Mutating a nanobody against the toxin RelE

The nanobody covers a mostly helical surface of the addiction module toxin RelE from the Parcubacteria group, along with neighbouring strand and loop residues. The patch mixes aliphatic and aromatic side chains with acidic and basic ones.

Target sequence: MRKIFPTGTFCRDVKRIVRRKRDISALYEIIEYLRIGKDIRLTSRPHKLQGKYEGCWECHIESDWILVWEYEDGGIVLARTGSHADLFE

Starting nanobody: QVQLVESGGGLVQAGGSLRLSCGASGTTSNFFYMGWYRQASGKQRELVASIYRDTIIVYADSVKGRFTISRDNAKNTVYLQMNSLKPEDTAVYYCKAMRREGYGNYAYWGQGTQVTVSS

Computed backbone of the complex, before any changes:
């Protein structure tokens, strides 16, 4: 089991997702899998990021909805969530 | 079998307060996600407030500062304290909860409770 550390930026990102009427429970389902160390490779296509978010991982929650996190000191830092445009453009 | 039951709805004057409760029957497991949603007549259902375990709380902008979500893990109960109610808060309020069961996640919805705020 890992600790979950949401950043202020992540919390602002979630508010944007709520304004767009997307179901944030889908996001927390994946976060719960990360917390317990469940393998999400087949469902969410996790991979390491380069460039802007080097050292972070990303995965897919739903169509055009990604989660970005980083592993630190036995925990998980939730960095960002949203569309590709939200996070990289 | 898990069932969610909402209570605490009713008719209240603008500026008033209500406290909604949503309890889970069928025992035992802690939910990792609990949330309140509402649907006004002719509109899409929207998130009002949610809590992921004890770490992440989210409010809709329209209720921030007026509503407070909380949970009692021992009772598998989530609460919504609604203060400074406005006619725009009139809706059916639903609770949603999610838990892990074996290798799967399961979502449960209550049947809803009506909140009506009169001017």
């Amino acid at each position: 089991m890992r600790k979950i550390f949401p950043t202020g930026t992540f919390c602002r990102d979630v508010k944007r997702i709520v304004r767009r009427k997307r179901d944030i429970s889908a996001l927390y389902e994946i976060i719960e899998y990360l917390r317990i160390g469940k393998d999400i490779r087949l469902t969410s296509r996790p991979h390491k990021l380069q460039g802007k978010y080097e050292g972070c991982w990303e995965c897919h929650i739903e169509s055009d909805w990604i989660l970005v996190w980083e592993y630190e000191d036995g925990g998980i830092v939730l960095a960002r969530t949203g569309s590709h445009a939200d996070l990289f453009e | 079998q898990v069932q969610l039951v909402e209570s605490g709805g009713g008719l209240v004057q603008a500026g008033g307060s209500l406290r909604l409760s949503c309890g889970a029957s069928g025992t035992t497991s802690n939910f990792f996600y609990m949330g309140w949603y509402r649907q006004a007549s002719g509109k899409q259902r929207e998130l009002v407030a949610s809590i992921y375990r004890d770490t992440i709380i989210v409010y809709a902008d329209s209720v921030k500062g007026r509503f407070t979500i909380s949970r009692d893990n021992a009772k598998n109960t989530v609460y919504l304290q609604m203060n400074s109610l406005k006619p725009e808060d009139t809706a059916v309020y639903y609770c949603k909860a999610m838990r892990r069961e074996g290798y799967g996640n399961y979502a449960y919805w209550g049947q809803g409770t009506q909140v009506t705020v009169s001017s």

All structures and outcomes here are computed, and none has been confirmed by experiment. Numbering is sequential along each chain and follows no antibody scheme. Each mutant is compared with its parent, the best design so far.

Phe32Gln and Met98Arg come first. Phe32 in CDR1 rests against target Glu29 and Glu32, and Met98 in CDR3 against target Ser25 and Glu29. The pair sharply lowers predicted affinity and is dropped. Arg98 forms a salt bridge to target Glu29, but Gln32 hardly reaches the surface and binder Asn105 loses its hydrogen bonds. These losses probably outweigh the new charge pair.

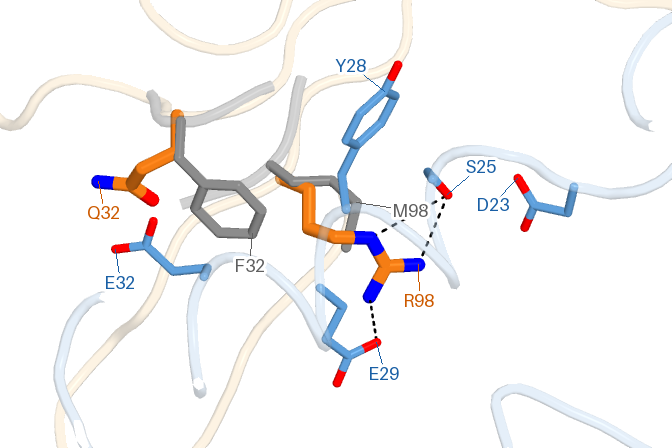
Met98Arg and Phe32Gln near target Ser25, Glu29 and Glu32, with old side chains gray, new ones orange and target residues blue. These views use one predicted model apiece and draw its polar contacts as dashes; the discussion ignores those that don't recur across predictions.

Tyr33Phe and Lys96Arg alter a ring lying on target Ser25 and Tyr28 and a lysine bonded to target Asp23 and Ser25. Predicted binding holds steady, and the parent stays. Both replacements keep those contacts, suggesting that the tyrosine hydroxyl is dispensable.

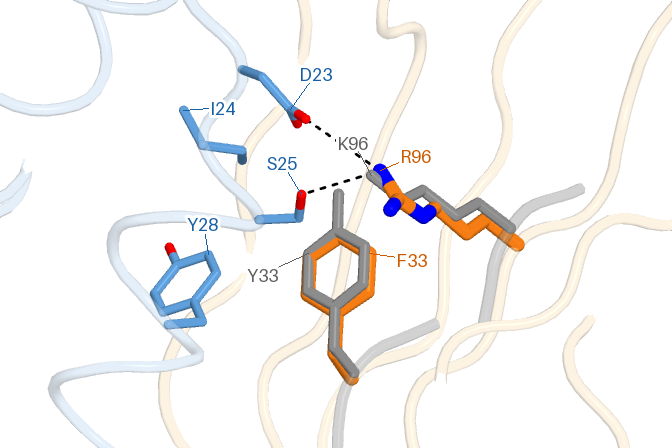
Tyr33Phe and Lys96Arg near target Asp23, Ser25 and Tyr28.

Arg53Leu and Thr55Ile change CDR2. Arg53 pairs with target Glu32 but lies against the like-charged target Arg35, while Thr55 grazes target Pro6. This mutant is a stronger predicted binder and becomes the parent. Leu53 keeps the Arg35 contact, and Ile55 settles onto Pro6. Relieved repulsion, added packing or both may repay the lost salt bridge.

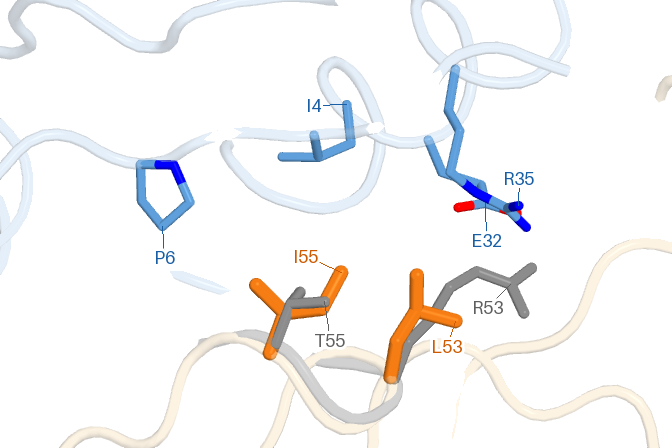
Arg53Leu and Thr55Ile near target Pro6, Glu32 and Arg35.

Tyr33Ser, Ile55Val and Val58Asn replace residues touching target Ser25 and Tyr28, Pro6, and Val14 and Ile24, respectively. They leave the modelled interaction about as strong and are not kept. Ser33 still meets target Tyr28, Val55 loosens, and Asn58 touches target Val18. Salt bridges to target Arg19 and Asp23 vanish, perhaps offset by new Tyr28 contacts from binder Phe32 and Ser50.

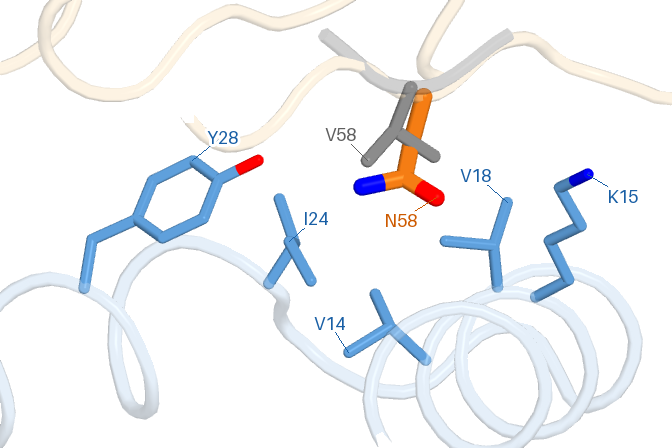
Val58Asn near target Val14, Val18 and Ile24.

Next are Val58Tyr, Tyr103Leu and Gly104Asn. Val58 sits on target Val14 and Ile24. In CDR3, Tyr103 has a backbone hydrogen bond to target Lys38, which Gly104 only brushes. Predicted engagement intensifies, making this the new parent. Tyr58 lies across target Lys15 and Val18, Leu103 adds packing to the backbone bond, and Asn104 makes no lasting contact. Either new packing site could explain the gain.

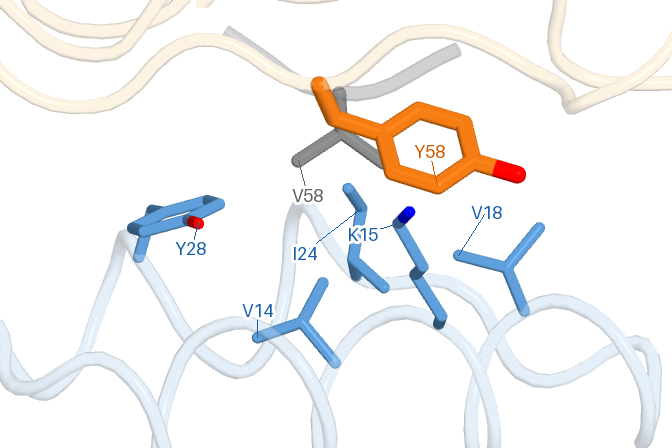
Val58Tyr near target Val14, Lys15, Val18 and Ile24.

Tyr52Arg comes with Asn105Tyr. Tyr52 in CDR2 nestles against target Ile4, Tyr28 and Ile31 and hydrogen bonds to target Glu32. Asn105 in CDR3 touches target Glu29 and hydrogen bonds to target Tyr33. The mutations greatly lower predicted affinity. No reliable binding pose emerges, so contacts cannot explain the loss, though a charge on that hydrophobic patch is plausibly costly.

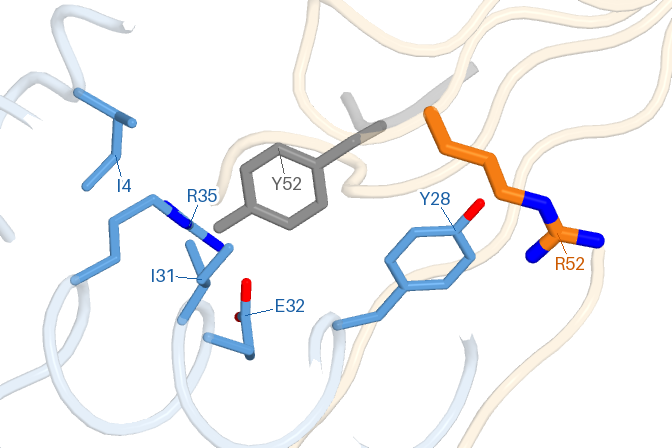
Tyr52Arg near target Ile4, Tyr28 and Ile31.

Tyr52Ile, Leu103Glu and Asn105Ile change the same two sites plus the leucine on target Lys38. The computed verdict is much worse binding. Ile52 retains only target Tyr28, and binder Ile56 loses its packing. Glu103 keeps just the backbone bond, while Ile105 touches target Glu29, Glu32 and Tyr33. A poorly seated CDR2 is one possible cause.

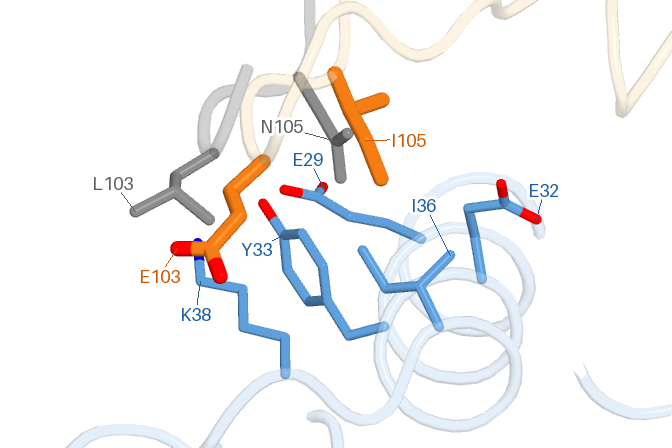
Asn105Ile and Leu103Glu near target Glu29, Tyr33 and Lys38.

Tyr33Phe and Tyr52Ile alter two rings that both touch target Tyr28. The mutant is a far weaker predicted binder and cannot be placed with confidence. Since Tyr33Phe is tolerated in an earlier mutant, suspicion falls on the loss of the ring at 52.

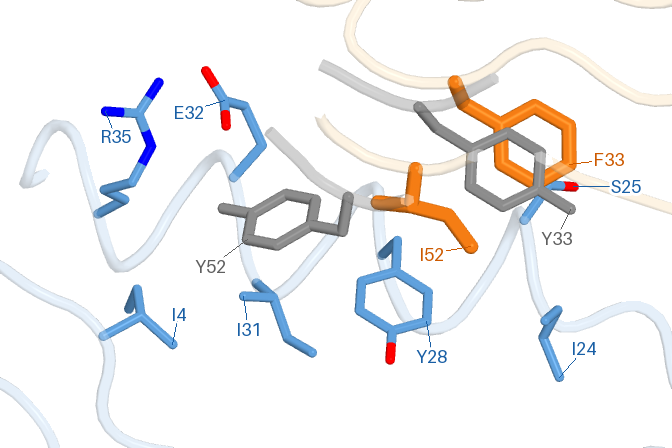
Tyr52Ile and Tyr33Phe near target Ile24, Tyr28 and Ile31.

Ser50Ile, Ile56Trp and Leu103Tyr each add bulk. In CDR2, Ser50 skims target Ile24 and Ile56 rests on target Pro6 and Tyr28, while Leu103 meets target Lys38. The modelled interaction weakens greatly. Yet Ile50 now contacts target Ile24 and Tyr28, Trp56 extends to target Cys11 and Val14, and Tyr103 reaches target Ile36. These added contacts do not explain the loss, although crowding is possible.

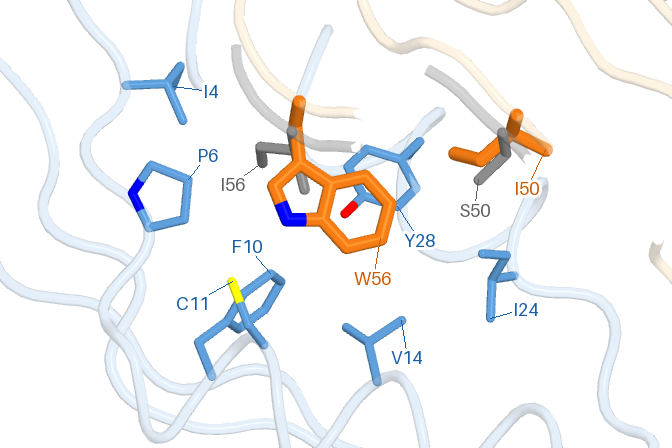
Ile56Trp and Ser50Ile near target Pro6, Val14, Ile24 and Tyr28.

Phe32Asn, Tyr52Trp and Met98Arg replace residues lining the target helix from Ser25 to Glu32. Predicted engagement fades sharply, leaving no trustworthy pose. The tryptophan cannot be singled out, because similar mutations at 32 and 98 fare badly without it.

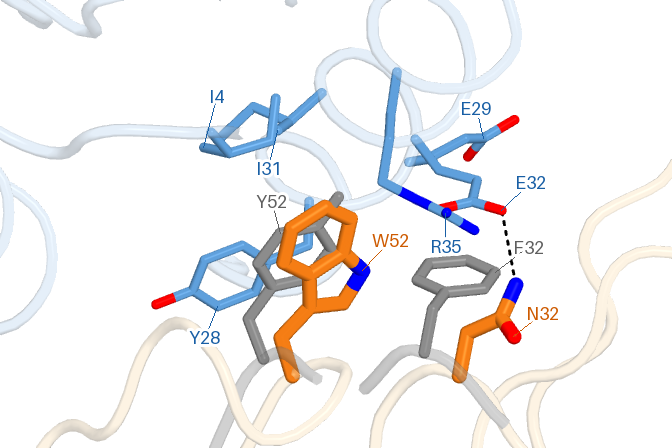
Tyr52Trp and Phe32Asn near target Tyr28, Glu29 and Glu32.

Tyr58Val, Arg100Thr and Asn104Asp follow. Tyr58 covers target Lys15 and Val18, and Asn104 is free. Arg100 in CDR3 touches target Ile36 and pairs with target Glu32, close to target Arg35. Predicted affinity is essentially unchanged, so the parent stays. Val58 returns to target Val14 and Ile24, Thr100 nearly loses contact, and salt bridges link Asp104 to target Lys38 and framework Glu46 to target Lys21. Gains and losses may cancel.

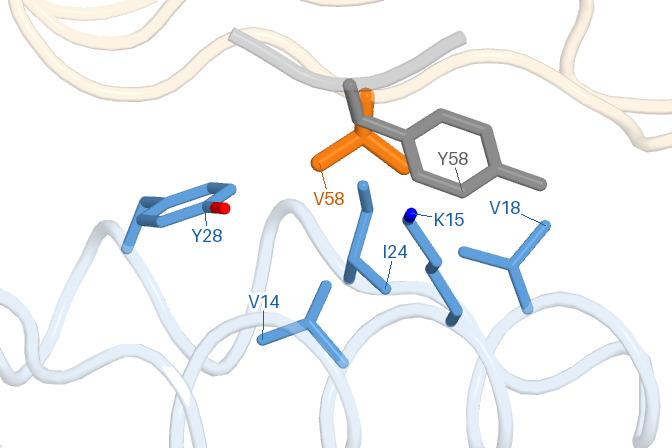
Tyr58Val near target Val14, Lys15, Val18 and Ile24.

Ser50Asn and Leu53Pro change the serine near target Ile24 and the leucine on target Arg35. Computed binding is much worse. Asn50 meets target Tyr28, Pro53 has no stable contact, and framework Leu47 leaves target Ile24. Proline may distort CDR2, or position 50 may again lack room for a larger residue.

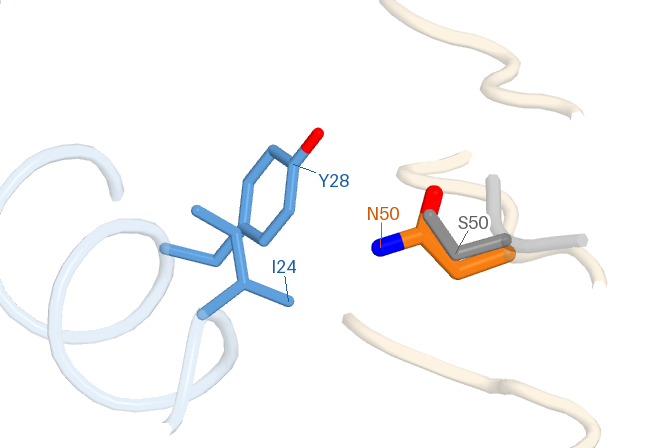
Ser50Asn near target Ile24 and Tyr28.

Tyr52Lys, Tyr58Ile and Asn105Lys replace residues lying on target Tyr28, Val18 and Tyr33, respectively. This is a far weaker predicted binder, with no dependable pose to inspect. As with arginine, trading the ring at 52 for a charge is a plausible cause.

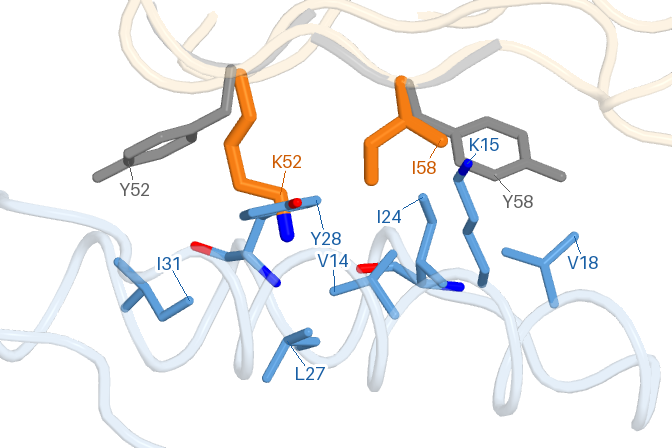
Tyr52Lys and Tyr58Ile, laid onto the parent's pose, near target Val18, Tyr28 and Ile31.

Tyr52Leu and Ile56Tyr alter two CDR2 residues that share target Tyr28. They greatly weaken the predicted interaction, and the pose is again uncertain. A ring at 56 apparently cannot replace one at 52, and may itself be too bulky.

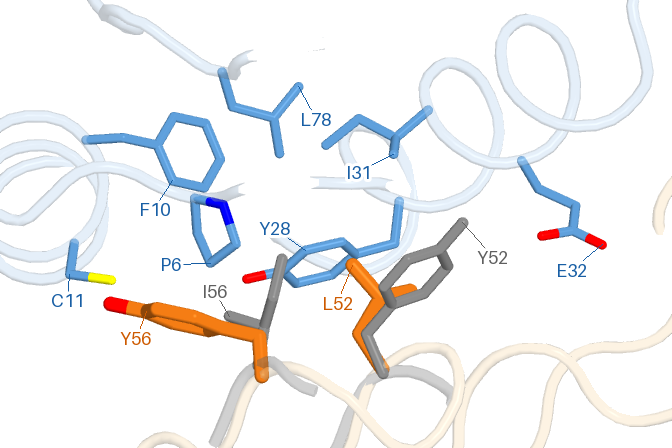
Ile56Tyr and Tyr52Leu, laid onto the parent's pose, near target Pro6, Tyr28 and Ile31.

Leu53Asp and Leu103Gln replace the leucines on target Arg35 and Lys38. Predicted engagement fades. Asp53 forms a salt bridge with Arg35, and Gln103 preserves the Lys38 contacts, so nothing obvious is missing. Nonpolar contact with the carbon stems of these basic residues may be worth more than a charge pair that must compete with water.

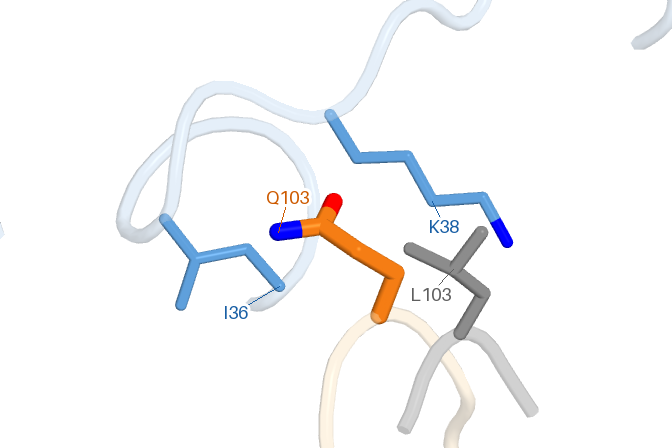
Leu103Gln near target Ile36 and Lys38.

Tyr52Phe, Leu103Glu and Asn105Ile revisit the residues hydrogen bonded to target Glu32, Lys38 and Tyr33. Predicted affinity stays about the same, and the parent is retained. Those bonds disappear, but Phe52 still contacts target Ile4, Tyr28 and Ile31, and the other two stay against the target. This mutant differs from the much poorer Tyr52Ile triple mutant only at 52, which points to the aromatic ring as the important feature.

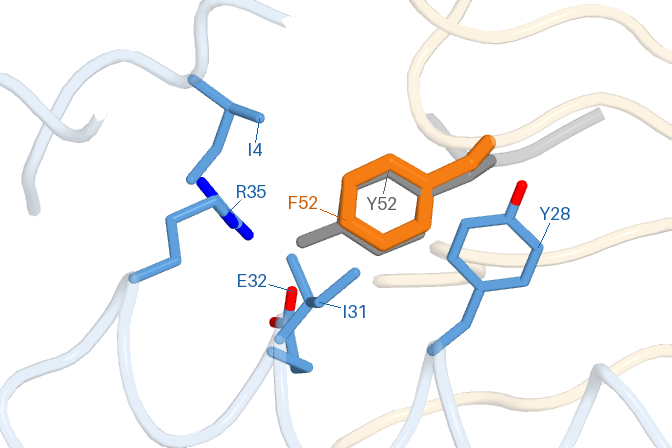
Tyr52Phe near target Ile4, Tyr28, Ile31 and Glu32.

Phe32Lys, Tyr52Val and Tyr58Leu remove rings that touch target Glu29, Ile31 and Lys15, among others. The computed verdict is far worse binding. Lys32 and Val52 reach only target Tyr28, Leu58 covers target Val14, Val18 and Ile24, and binder Leu53 shifts from target Arg35 to Tyr28 and Ile31. CDR2 seems to rearrange around the gap left at 52.

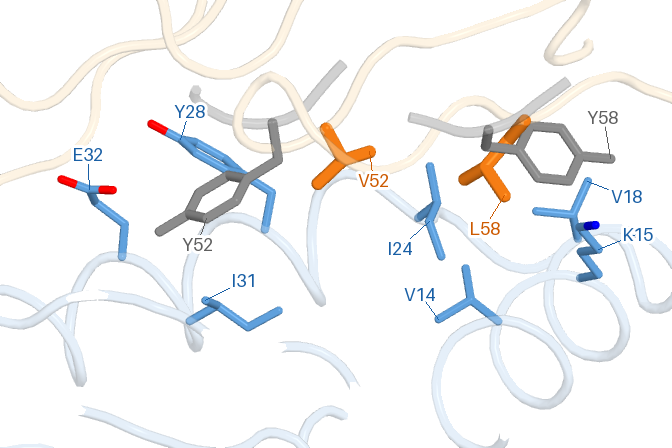
Tyr58Leu and Tyr52Val near target Val14, Val18, Tyr28 and Ile31.

Phe32Leu and Tyr33Val shrink the CDR1 rings, the first lying on target Glu29 and Glu32, the second on target Ile24, Ser25 and Tyr28. The modelled interaction weakens greatly. Leu32 keeps only Glu32, and Val33 only Tyr28. Because serine at 33 is tolerated in another mutant, losing Phe32 is the likelier cause, though it is never tested alone.

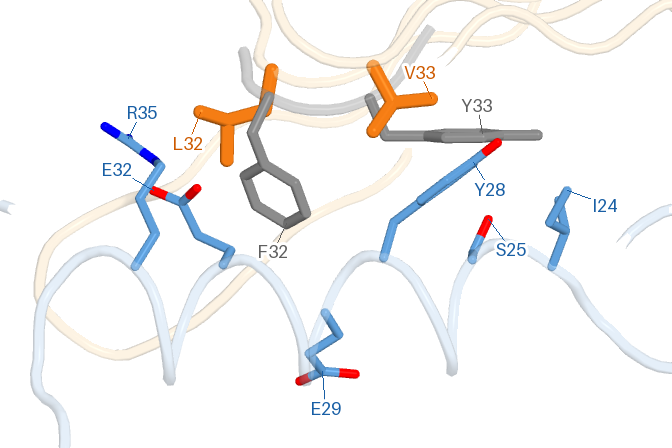
Phe32Leu and Tyr33Val near target Ser25, Tyr28, Glu29 and Glu32.

The best design carries Arg53Leu, Thr55Ile, Val58Tyr, Tyr103Leu and Gly104Asn. It is predicted to bind far better than the starting nanobody, through a confidently modelled interface.

Final nanobody: QVQLVESGGGLVQAGGSLRLSCGASGTTSNFFYMGWYRQASGKQRELVASIYLDIIIYYADSVKGRFTISRDNAKNTVYLQMNSLKPEDTAVYYCKAMRREGLNNYAYWGQGTQVTVSS

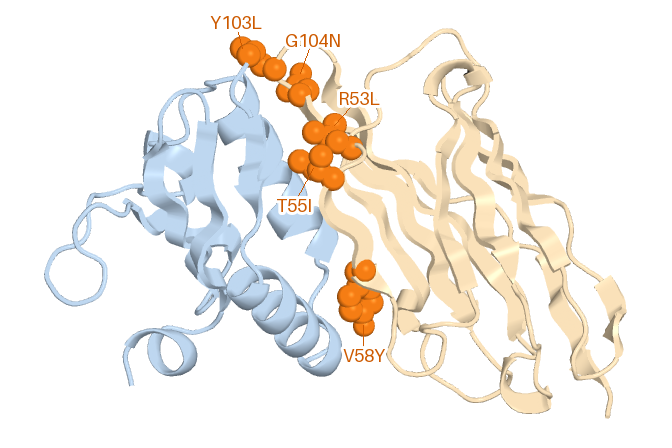
The final complex, with the target pale blue, the binder pale orange and the side chains that differ from the start as orange spheres.

Above all, the predictions favor tyrosine or phenylalanine at binder position 52, against target Ile4, Tyr28 and Ile31. Every mutant with another residue there fares far worse, although each also carries other mutations. They also favor keeping Phe32 and Met98 along the target helix, a small residue at 50 and isoleucine at 56.

Around this core, the favored combinations place leucines at 53 and 103 against target Arg35 and Lys38, isoleucine at 55 near target Pro6, and tyrosine at 58 over target Lys15 and Val18. Lysine or arginine at 96 can pair with target Asp23, and binder positions 33, 55, 58, 100 and 103 to 105 accept alternatives in some combinations. The predictions argue against aliphatic or charged residues at 52, combined bulk at 50 and 56, and giving up nonpolar packing for the sake of a salt bridge.